# What Does a Helical Binder Need Around a Strand Tryptophan?

A tryptophan sits on a strand of our target, broad, flat and greasy, with an arginine on a strand nearby. What should a binder place against such a neighborhood? The target is a DUF2288 domain-containing protein from Paraburkholderia, a member of a family whose name marks its function as unknown. The binder is a small helical protein of 80 residues. Every structure here, and every verdict on tighter or looser binding, is a computed prediction that no experiment has checked.

Target sequence: MVWFIVTPARAGARRRTPPRTNAMLPANTMTSPDTPQSPLYEKLLGETAKIGWTELEHFFARGMLLRVARDLDLVSVAEAIANDDTPQVTQWLSAGLVERVQAETAADFAARDPELWAVVVSPWVCVQERG

Starting binder sequence: QEDIVDEFFRIFEEIKNASQAEEFLKIVEKYFDEITDEFDREEKKGNGEKSARAEWVLLILERLMYRISEYEAEEFAKNQ

Computed backbone of the complex, before any changes:
Amino acid sequence: MVWFIVTPARAGARRRTPPRTNAMLPANTMTSPDTPQSPLYEKLLGETAKIGWTELEHFFARGMLLRVARDLDLVSVAEAIANDDTPQVTQWLSAGLVERVQAETAADFAARDPELWAVVVSPWVCVQERG
Amino acid sequence: QEDIVDEFFRIFEEIKNASQAEEFLKIVEKYFDEITDEFDREEKKGNGEKSARAEWVLLILERLMYRISEYEAEEFAKNQ
Repeated sequence: MVWFIVTPARAGARRRTPPRTNAMLPANTMTSPDTPQSPLYEKLLGETAKIGWTELEHFFARGMLLRVARDLDLVSVAEAIANDDTPQVTQWLSAGLVERVQAETAADFAARDPELWAVVVSPWVCVQERG
Repeated sequence: QEDIVDEFFRIFEEIKNASQAEEFLKIVEKYFDEITDEFDREEKKGNGEKSARAEWVLLILERLMYRISEYEAEEFAKNQ
């Protein structure tokens, strides 16, 4: 049974071009945790794991893989998605800081096999390249 | 748009069997198609805020469709 988990090629094909580095956003969305982290954040942090592309390829093929920009805290993004934080997630999507992994990015990961970190917010897998 | 999505989640919590889940999935898929068209239109207009909002709604609907599918699988397993 094929549900409407749209493949990245169909759903995301007409999205803005992501490869610009000049799209960096204000730090208010970044690592300014001046307070103790929430129980959910700690849970997601503990579930964050280093992973190779070969283990992620199945999620990409099903359209379930979300790329998180290196300037963001991966766990904070996962937490916001889990909490349905519409204003915050919409802002990241608008800026290209979060996006469904496109075929170009998948090919790059497959070729380079970079160090990737991932956390699951079902059905999504959020992945970030460390650098 | 959030009102409609919230209503969809409330309806899902009231689903009692696989037949209701199948009918509800058709409704959600129709709305998903409508939002996909809206996303396409707003992208072509260069309206990044509205297109990003539509994109988030699509992600939420995909999560809902995934949960409906899990429910159907669980109901099928109970009839084994």

The tryptophan is the target's Trp124, and the arginine is Arg100. In the starting design, most of the contact comes from binder helix 3. Leu59 packs on Trp124, and Glu62 packs there too while pairing its charge with Arg100. Trp56 sits over the target's helical surface around Thr86, and Arg63 reaches Asp84. On helix 2, Glu29 packs on the target's Phe4. This design is our template, and any variant predicted to be better takes its place.

## p.Glu2Phe, p.Asp40Glu and p.Trp56Leu

Binder Glu2, on helix 1, makes only slight contact with target Thr86, and Asp40, on helix 2, has no steady partner. Trp56, on helix 3, packs on Ile81, Asp84, Thr86 and Val89 and hydrogen-bonds to Thr86. Can you tell me whether the p.Glu2Phe, p.Asp40Glu and p.Trp56Leu variant loses or gains predicted affinity relative to the template?

Result: It loses predicted affinity, by a large margin, and the template stays. The model finds no placement it can trust, so no new contacts can be read. One inference is that leucine, smaller and unable to hydrogen-bond through its side chain, cannot replace what Trp56 does in this pose.

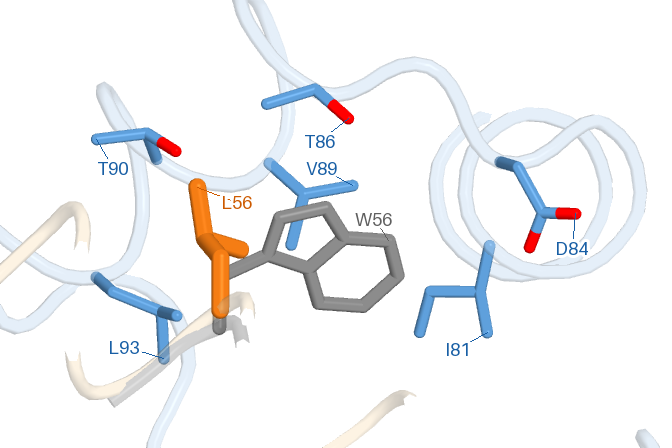
Close-up of p.Trp56Leu laid onto the earlier design's pose, with the old side chain gray, the new one orange, and the target's Ile81, Asp84, Thr86, Val89, Thr90 and Leu93 blue. Each close-up shows one of several predicted models, with close polar atoms joined by dashes; the description keeps to bonds found in a majority of the models.

## p.Phe32Tyr and p.Trp56Met

Trp56 comes up again, with the same contacts as before, and this time methionine replaces it. Phe32, on helix 2, touches nothing steadily on the target and becomes tyrosine. Give a verdict on p.Phe32Tyr with p.Trp56Met: tighter, looser, or same predicted binding?

Result: Looser, by a wide predicted margin, so the template is unchanged. The binder has no dependable position on the target. Methionine is greasy but has no aromatic ring, which may leave the Trp56 site poorly filled in this pose.

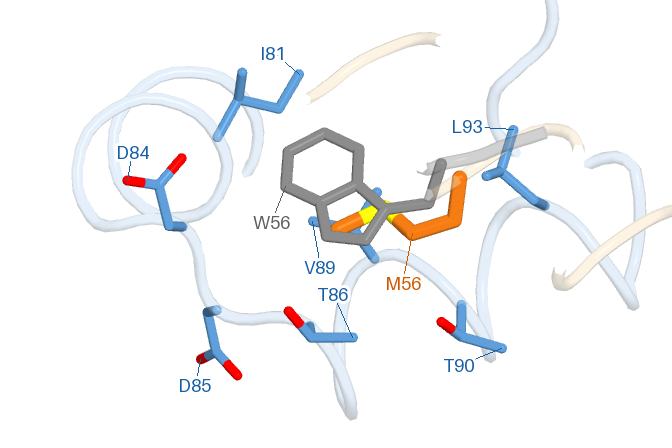
Close-up of p.Trp56Met with the target's Ile81, Asp84, Asp85, Thr86, Val89, Thr90 and Leu93.

## p.Glu29Asn, p.Ala52Tyr and p.Tyr66Phe

Here Glu29, on helix 2, packs on target Phe4. On helix 3, Ala52 packs on Leu93 and Ser94, and Tyr66 packs on Pro123. Classify the effect of p.Glu29Asn, p.Ala52Tyr and p.Tyr66Phe on predicted binding to the target: increased, decreased, or unchanged?

Result: Decreased, and greatly, according to the model; we keep the template. The complex is not placed with confidence. The bulk of tyrosine where alanine sat may crowd Leu93 and Ser94, though the other replacements could share the blame.

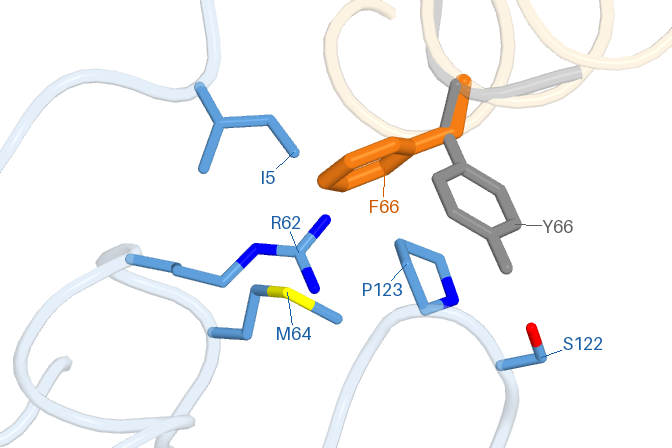
Close-up of p.Tyr66Phe laid onto the earlier design's pose, with the target's Ile5, Arg62, Met64, Ser122 and Pro123.

## p.Glu2Ile, p.Leu59Tyr and p.Arg63Ile

Glu2 has its slight contact with Thr86, and Leu59 packs on Trp124. Arg63, on helix 3, does more: it pairs its charge with Asp84, hydrogen-bonds to the backbone of Ile81 and packs on Pro123. Does p.Glu2Ile, p.Leu59Tyr and p.Arg63Ile make this binder a weaker predicted binder of the target?

Result: Yes, a much weaker binder by prediction, and nothing is carried forward. No reliable pose emerges. Isoleucine has no charge to offer Asp84, a likely part of the loss.

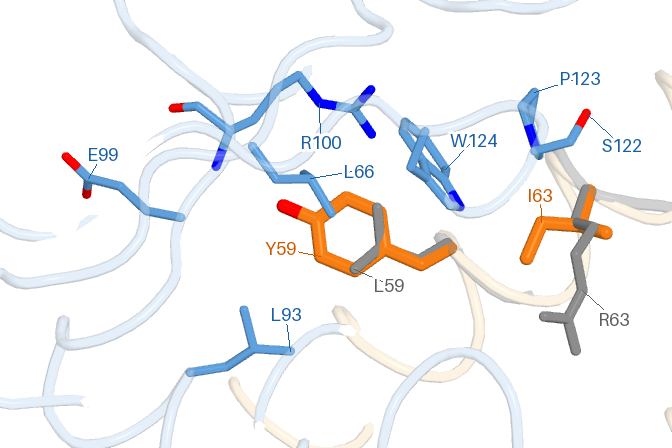
Close-up of p.Arg63Ile and p.Leu59Tyr laid onto the earlier design's pose, with the target's Leu66, Leu93, Glu99, Arg100, Ser122, Pro123 and Trp124.

## p.Glu43Asp and p.Ala52Val

Glu43, on helix 2, has no steady target contact, and aspartate keeps its charge. Ala52 packs on Leu93 and Ser94, and valine adds a little bulk there. Does p.Glu43Asp with p.Ala52Val weaken or strengthen predicted binding to the target?

Result: Weakens, with a large predicted drop, and the template holds. The variant's position cannot be trusted. The extra size at position 52 may be unwelcome, but the pair was not separated.

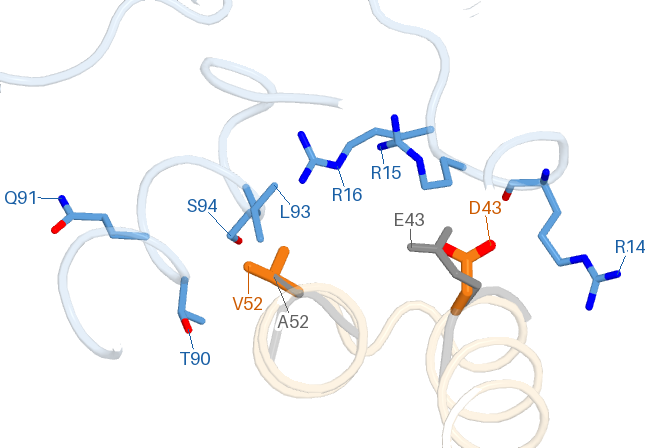
Close-up of p.Ala52Val and p.Glu43Asp laid onto the earlier design's pose, with the target's Arg14, Arg15, Arg16, Thr90, Gln91, Leu93 and Ser94.

## p.Leu25Ile and p.Glu29Leu

Both replacements lie on helix 2. Leu25 has no steady contact with the target, while Glu29 packs on Phe4. Would you expect the p.Leu25Ile and p.Glu29Leu variant to lose or gain predicted affinity relative to the template?

Result: It loses a great deal of predicted affinity, and the template remains. No firm pose is found. Leucine beside phenylalanine sounds agreeable on paper, so the listed contacts do not explain this outcome.

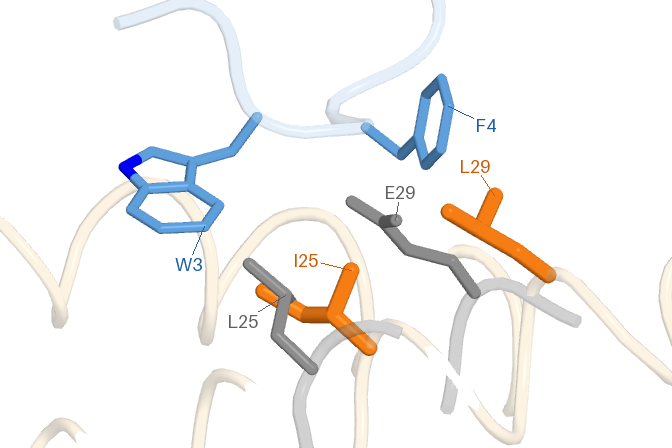
Close-up of p.Glu29Leu and p.Leu25Ile laid onto the earlier design's pose, with the target's Trp3 and Phe4.

## p.Glu55Leu and p.Glu72Val

On helix 3, Glu55 packs on target Leu93, and Glu72 has no steady partner. Each gives up its negative charge for a greasy side chain. Give a verdict on p.Glu55Leu with p.Glu72Val: tighter, looser, or same predicted binding?

Result: Looser, and far looser in the prediction; the template is kept. Once more there is no pose to rely on. Leucine could pack on Leu93 in principle, so the contacts leave the loss unexplained.

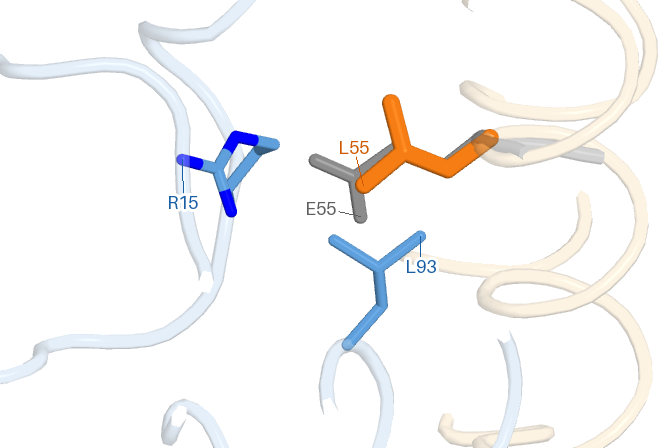
Close-up of p.Glu55Leu laid onto the earlier design's pose, with the target's Arg15 and Leu93.

## p.Leu59Ile and p.Arg63Glu

Leu59 packs on Trp124, and isoleucine is a modest change of shape. Arg63, with its charge pair to Asp84, its hydrogen bond to the backbone of Ile81 and its packing on Pro123, now turns negative. How would you classify the effect of p.Leu59Ile and p.Arg63Glu on predicted binding: increased, decreased, or unchanged?

Result: Decreased, strongly so by the model's account, and the variant is dropped. Its placement is uncertain. Glutamate near Asp84 would set like charges against each other, a plausible reason for the loss.

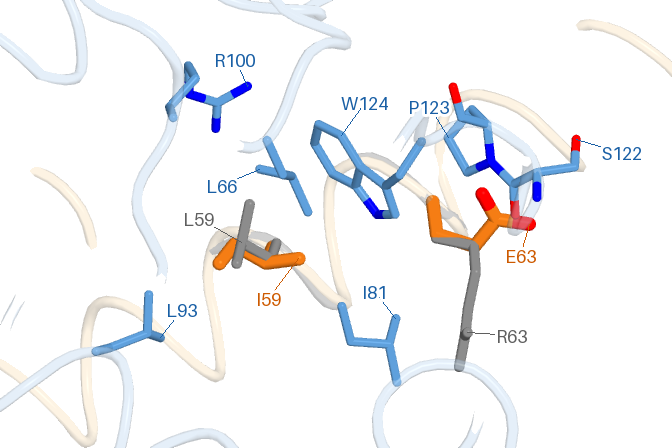
Close-up of p.Arg63Glu and p.Leu59Ile laid onto the earlier design's pose, with the target's Leu66, Ile81, Leu93, Arg100, Ser122, Pro123 and Trp124.

## p.Ala52Ser, p.Arg63Ala and p.Glu72Tyr

Ala52 packs on Leu93 and Ser94, and serine is close to it in size. Arg63 holds Asp84, Ile81 and Pro123 as before, and alanine removes most of its side chain. Glu72 has no steady contact. Is the p.Ala52Ser, p.Arg63Ala and p.Glu72Tyr variant a weaker predicted binder of the target?

Result: Yes, weaker by a large predicted margin, and the template goes on as it was. The model cannot settle the complex. Alanine cannot pair with Asp84, which probably contributes.

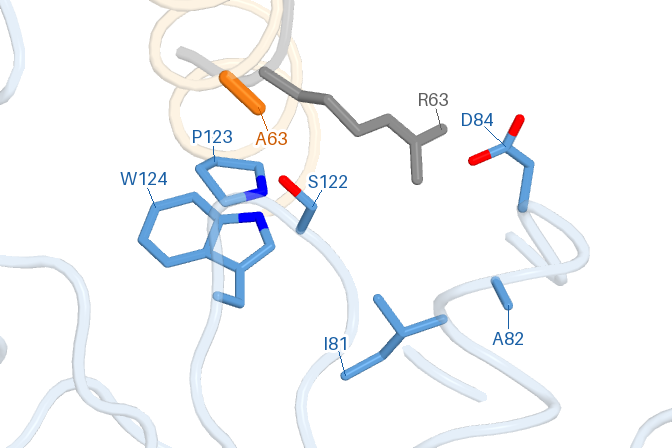
Close-up of p.Arg63Ala laid onto the earlier design's pose, with the target's Ile81, Ala82, Asp84, Ser122, Pro123 and Trp124.

## p.Glu43Ser and p.Ala52Tyr

Tyrosine returns at position 52, where alanine packs on Leu93 and Ser94. Its companion is new: Glu43, without a steady target contact, becomes serine. Does p.Glu43Ser with p.Ala52Tyr weaken or strengthen predicted binding?

Result: Weakens, again by a large predicted amount, so neither replacement is kept. No trustworthy pose appears. Crowding by the large tyrosine is a reasonable inference, although p.Glu43Ser is not ruled out.

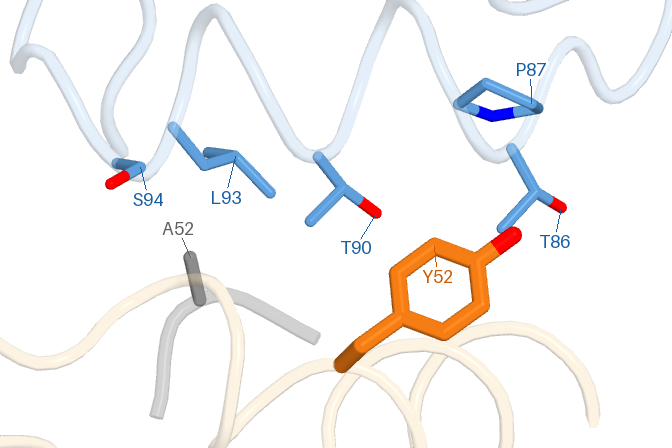
Close-up of p.Ala52Tyr laid onto the earlier design's pose, with the target's Thr86, Pro87, Thr90, Leu93 and Ser94.

## p.Phe32Tyr, p.Glu43Met and p.Glu55Asp

Neither Phe32 nor Glu43, both on helix 2, has a steady target contact. Glu55 packs on Leu93, and aspartate keeps its charge on a shorter side chain. Does the p.Phe32Tyr, p.Glu43Met and p.Glu55Asp variant lose or gain predicted affinity against the template?

Result: It loses predicted affinity heavily, and the template stands. The new contacts are unreadable for want of a confident pose. The old ones do not tell us which replacement matters.

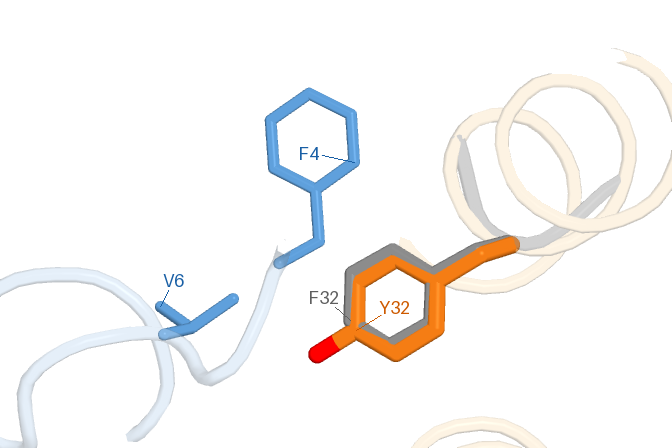
Close-up of p.Phe32Tyr laid onto the earlier design's pose, with the target's Phe4 and Val6.

## p.Phe32Leu and p.Glu43Gly

The same two helix 2 positions change, still without steady target contacts. Phe32 loses its ring to leucine, and Glu43 loses its whole side chain to glycine. What is your verdict on p.Phe32Leu with p.Glu43Gly: tighter, looser, or same predicted binding?

Result: Looser, with a large predicted loss, and the template is retained. The binder is not confidently placed. Glycine tends to loosen helices, so the effect may lie in the binder's own fold rather than at the interface.

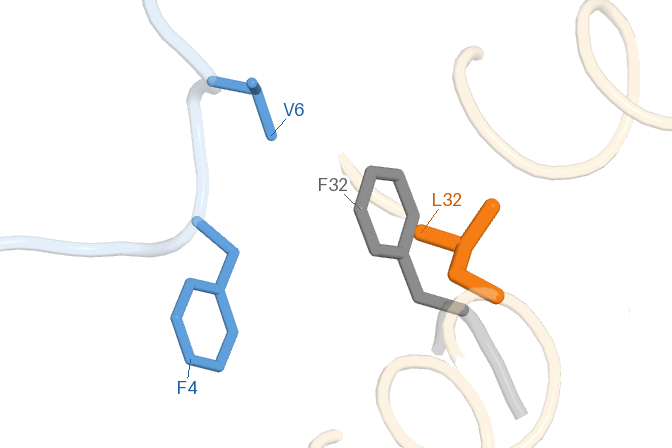
Close-up of p.Phe32Leu laid onto the earlier design's pose, with the target's Phe4 and Val6.

## p.Phe32Tyr, p.Gly48Ile and p.Ile60Met

Phe32 has no steady contact, and neither does Ile60 on helix 3. Gly48, also on helix 3, makes slight contact with Ser94. Classify the effect of p.Phe32Tyr, p.Gly48Ile and p.Ile60Met on predicted binding to the target: increased, decreased, or unchanged?

Result: Increased, plainly, in the prediction, and all three replacements enter the template. The pose shifts. Ile48 now packs on Ser94, Met60 makes slight contact with Thr86, and Tyr32 still has no steady partner. Isoleucine gives Ser94 a side chain to meet where glycine has none, which may help, but the trio was not split.

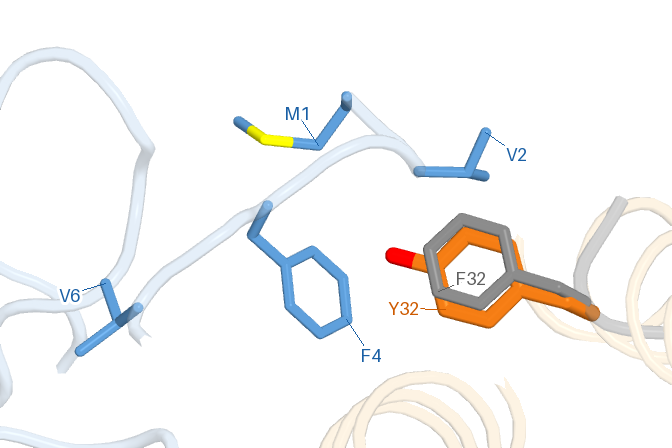
Close-up of p.Phe32Tyr with the target's Met1, Val2, Phe4 and Val6.

## p.Glu55Asp and p.Trp56Met

Both replacements have been seen before, in other company. In the new template, Glu55 packs on Leu93, while Trp56 packs on Ile81, Asp84, Thr86 and Val89 and hydrogen-bonds to Thr86. Does p.Glu55Asp with p.Trp56Met make this a weaker predicted binder?

Result: Not weaker; plainly stronger, in fact, by prediction, and both are carried forward. The binder takes a different pose, in which Asp55 forms a salt bridge with Arg100 and Met56 packs on Leu93 and Ser94. The attraction of opposite charges at Arg100 is a likely help, though the new pose and the paired changes cannot be untangled.

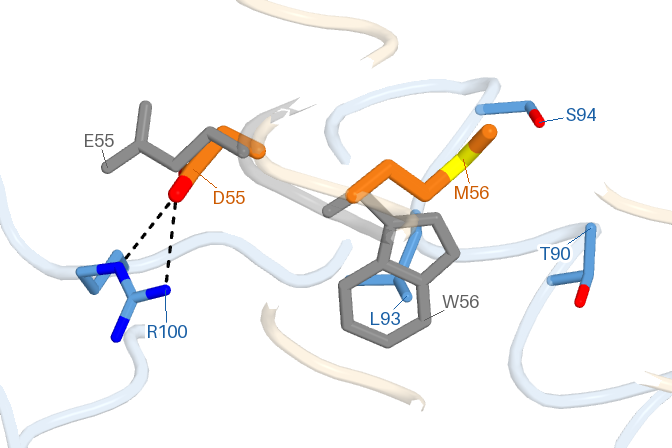
Close-up of p.Trp56Met and p.Glu55Asp, with the old binder laid onto the new pose and the target's Thr90, Leu93, Ser94 and Arg100.

## p.Tyr66Phe and p.Arg67Gln

In this pose Tyr66 packs on Ser122 and Pro123, and its helix 3 neighbor Arg67 forms a salt bridge with Asp84. Does p.Tyr66Phe with p.Arg67Gln weaken or strengthen predicted binding to the target?

Result: Weakens, plainly though not drastically, in the model, and the template keeps both old residues. Phe66 still packs on Ser122 and Pro123, but Gln67 has no steady contact. The pose shifts, so that Asp6 loses its hydrogen bond to Thr86 and Phe9 its packing on Asp84 and Thr86, while Glu2, Ile48 and Ala52 gain packing on Thr86, Ser94 and Leu93 respectively. Neutral glutamine cannot form the charge pair with Asp84, a probable cost.

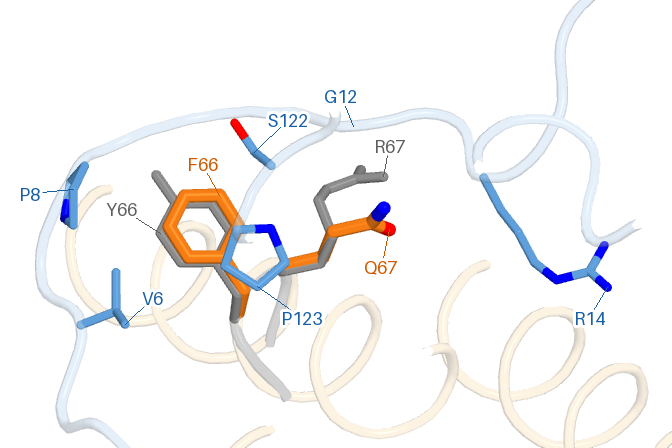
Close-up of p.Tyr66Phe and p.Arg67Gln, with the old binder laid onto the new pose and the target's Val6, Pro8, Gly12, Arg14, Ser122 and Pro123.

## p.Glu2Phe, p.Lys30Arg and p.Asp40Glu

Glu2 now packs on Thr90, while Lys30 and Asp40, on helix 2, have no steady partners. Would the p.Glu2Phe, p.Lys30Arg and p.Asp40Glu variant lose or gain predicted affinity relative to the template?

Result: It gains predicted affinity, by a plain margin, and all three replacements join the template. Phe2 packs on Thr90 as glutamate did, Glu40 makes slight contact with Ala13, and Arg30 remains without a steady partner. The pose shifts, and Glu62 and Met65 now pack on Pro18. That added packing may account for some of the gain, but no single replacement can claim it.

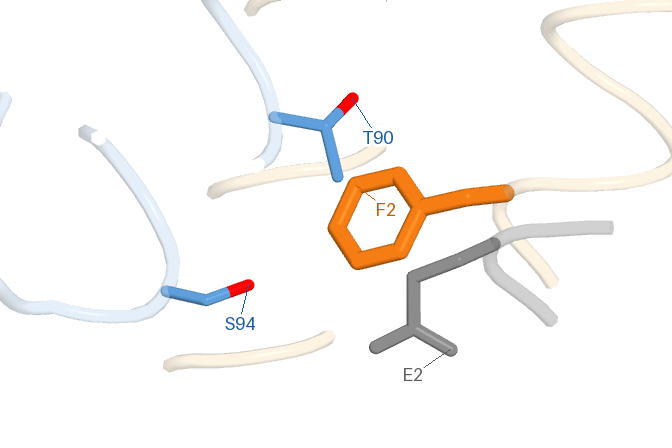
Close-up of p.Glu2Phe with the target's Thr90 and Ser94.

## p.Tyr32Phe, p.Asp33Arg and p.Asp55Glu

On helix 2, Tyr32 makes slight contact with Arg15, and Asp33 makes slight contact with Arg14 and Arg15. Asp55, on helix 3, holds its salt bridge with Arg100. Give a verdict on p.Tyr32Phe, p.Asp33Arg and p.Asp55Glu: tighter, looser, or same predicted binding?

Result: Looser, by a large predicted margin, and the template is left alone. The model offers no pose worth reading. Arginine at position 33 would bring positive charge toward Arg14 and Arg15, a likely source of trouble, though the other changes may contribute.

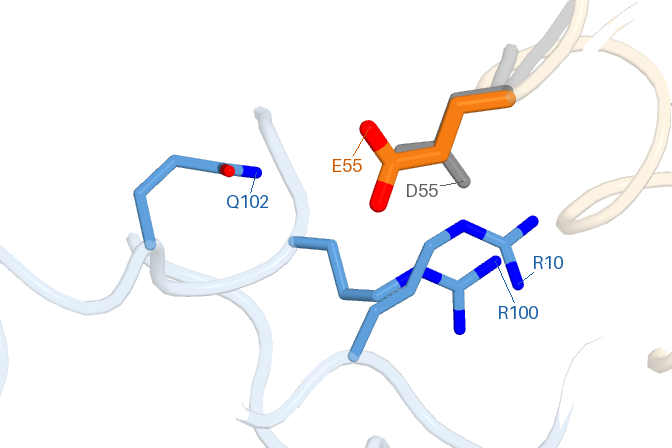
Close-up of p.Asp55Glu laid onto the earlier design's pose, with the target's Arg10, Arg100 and Gln102.

## The Design That Stands

The best design overall is the template carrying p.Glu2Phe, p.Lys30Arg, p.Phe32Tyr, p.Asp40Glu, p.Gly48Ile, p.Glu55Asp, p.Trp56Met and p.Ile60Met. It is predicted to be far better than the starting design, and its modelled interface is confident.

Final binder sequence: QFDIVDEFFRIFEEIKNASQAEEFLKIVERYYDEITDEFEREEKKGNIEKSARADMVLLMLERLMYRISEYEAEEFAKNQ

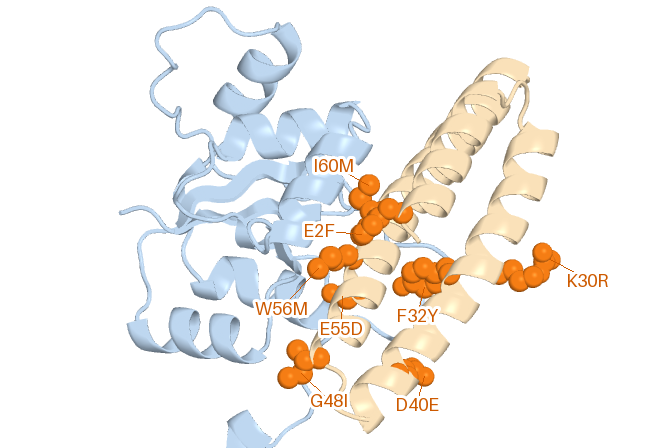
The whole final complex, with the target pale blue, the binder pale orange, and the side chains that differ from the start shown as orange spheres.

## What Does This Target Want From a Binder?

It wants charges matched, above all along helix 3. The predictions favor arginine at 63, which pairs with Asp84 and hydrogen-bonds to the backbone of Ile81, Ala82 and Ser122. Isoleucine, glutamate and alanine all fare badly there, though always alongside other changes. Arginine at 67 also pairs with Asp84, and losing it coincides with a weaker prediction. Acids suit positions 55 and 62, facing Arg100; Glu62 was never varied, and aspartate at 55 did well only in some company.

It wants greasy side chains between those charges. Leu59 packs on Leu66, Leu93 and Trp124, Met60 on Thr86, Val89 and Leu93, and Met56 on Leu93 and Ser94. Position 56 carries a warning: methionine accompanied a large loss in one pose and a gain in another, so a residue's worth depends on how the whole binder sits. Tyr66 packs on Arg20, Ser122 and Pro123, and phenylalanine there has appeared only in weaker variants, never alone.

Helices 1 and 2 finish the grip. Phe2 packs on Thr90, Asp6 hydrogen-bonds to Thr86, and Phe9 packs on Asp84 and Thr86. Glu29 meets Arg16 and Thr17, and Asp37 pairs with Arg14, so acids look sensible near this arginine-rich loop.

What should be avoided? The predictions disfavor positive charge at 33, near Arg14 and Arg15, and loss of the positive charge at 63. They also advise caution in replacing Ala52, since serine, valine and tyrosine all appear in losing variants, and Glu43, whose replacements all do the same without any contact to explain it. None of those was tried alone, so these remain leanings rather than rules.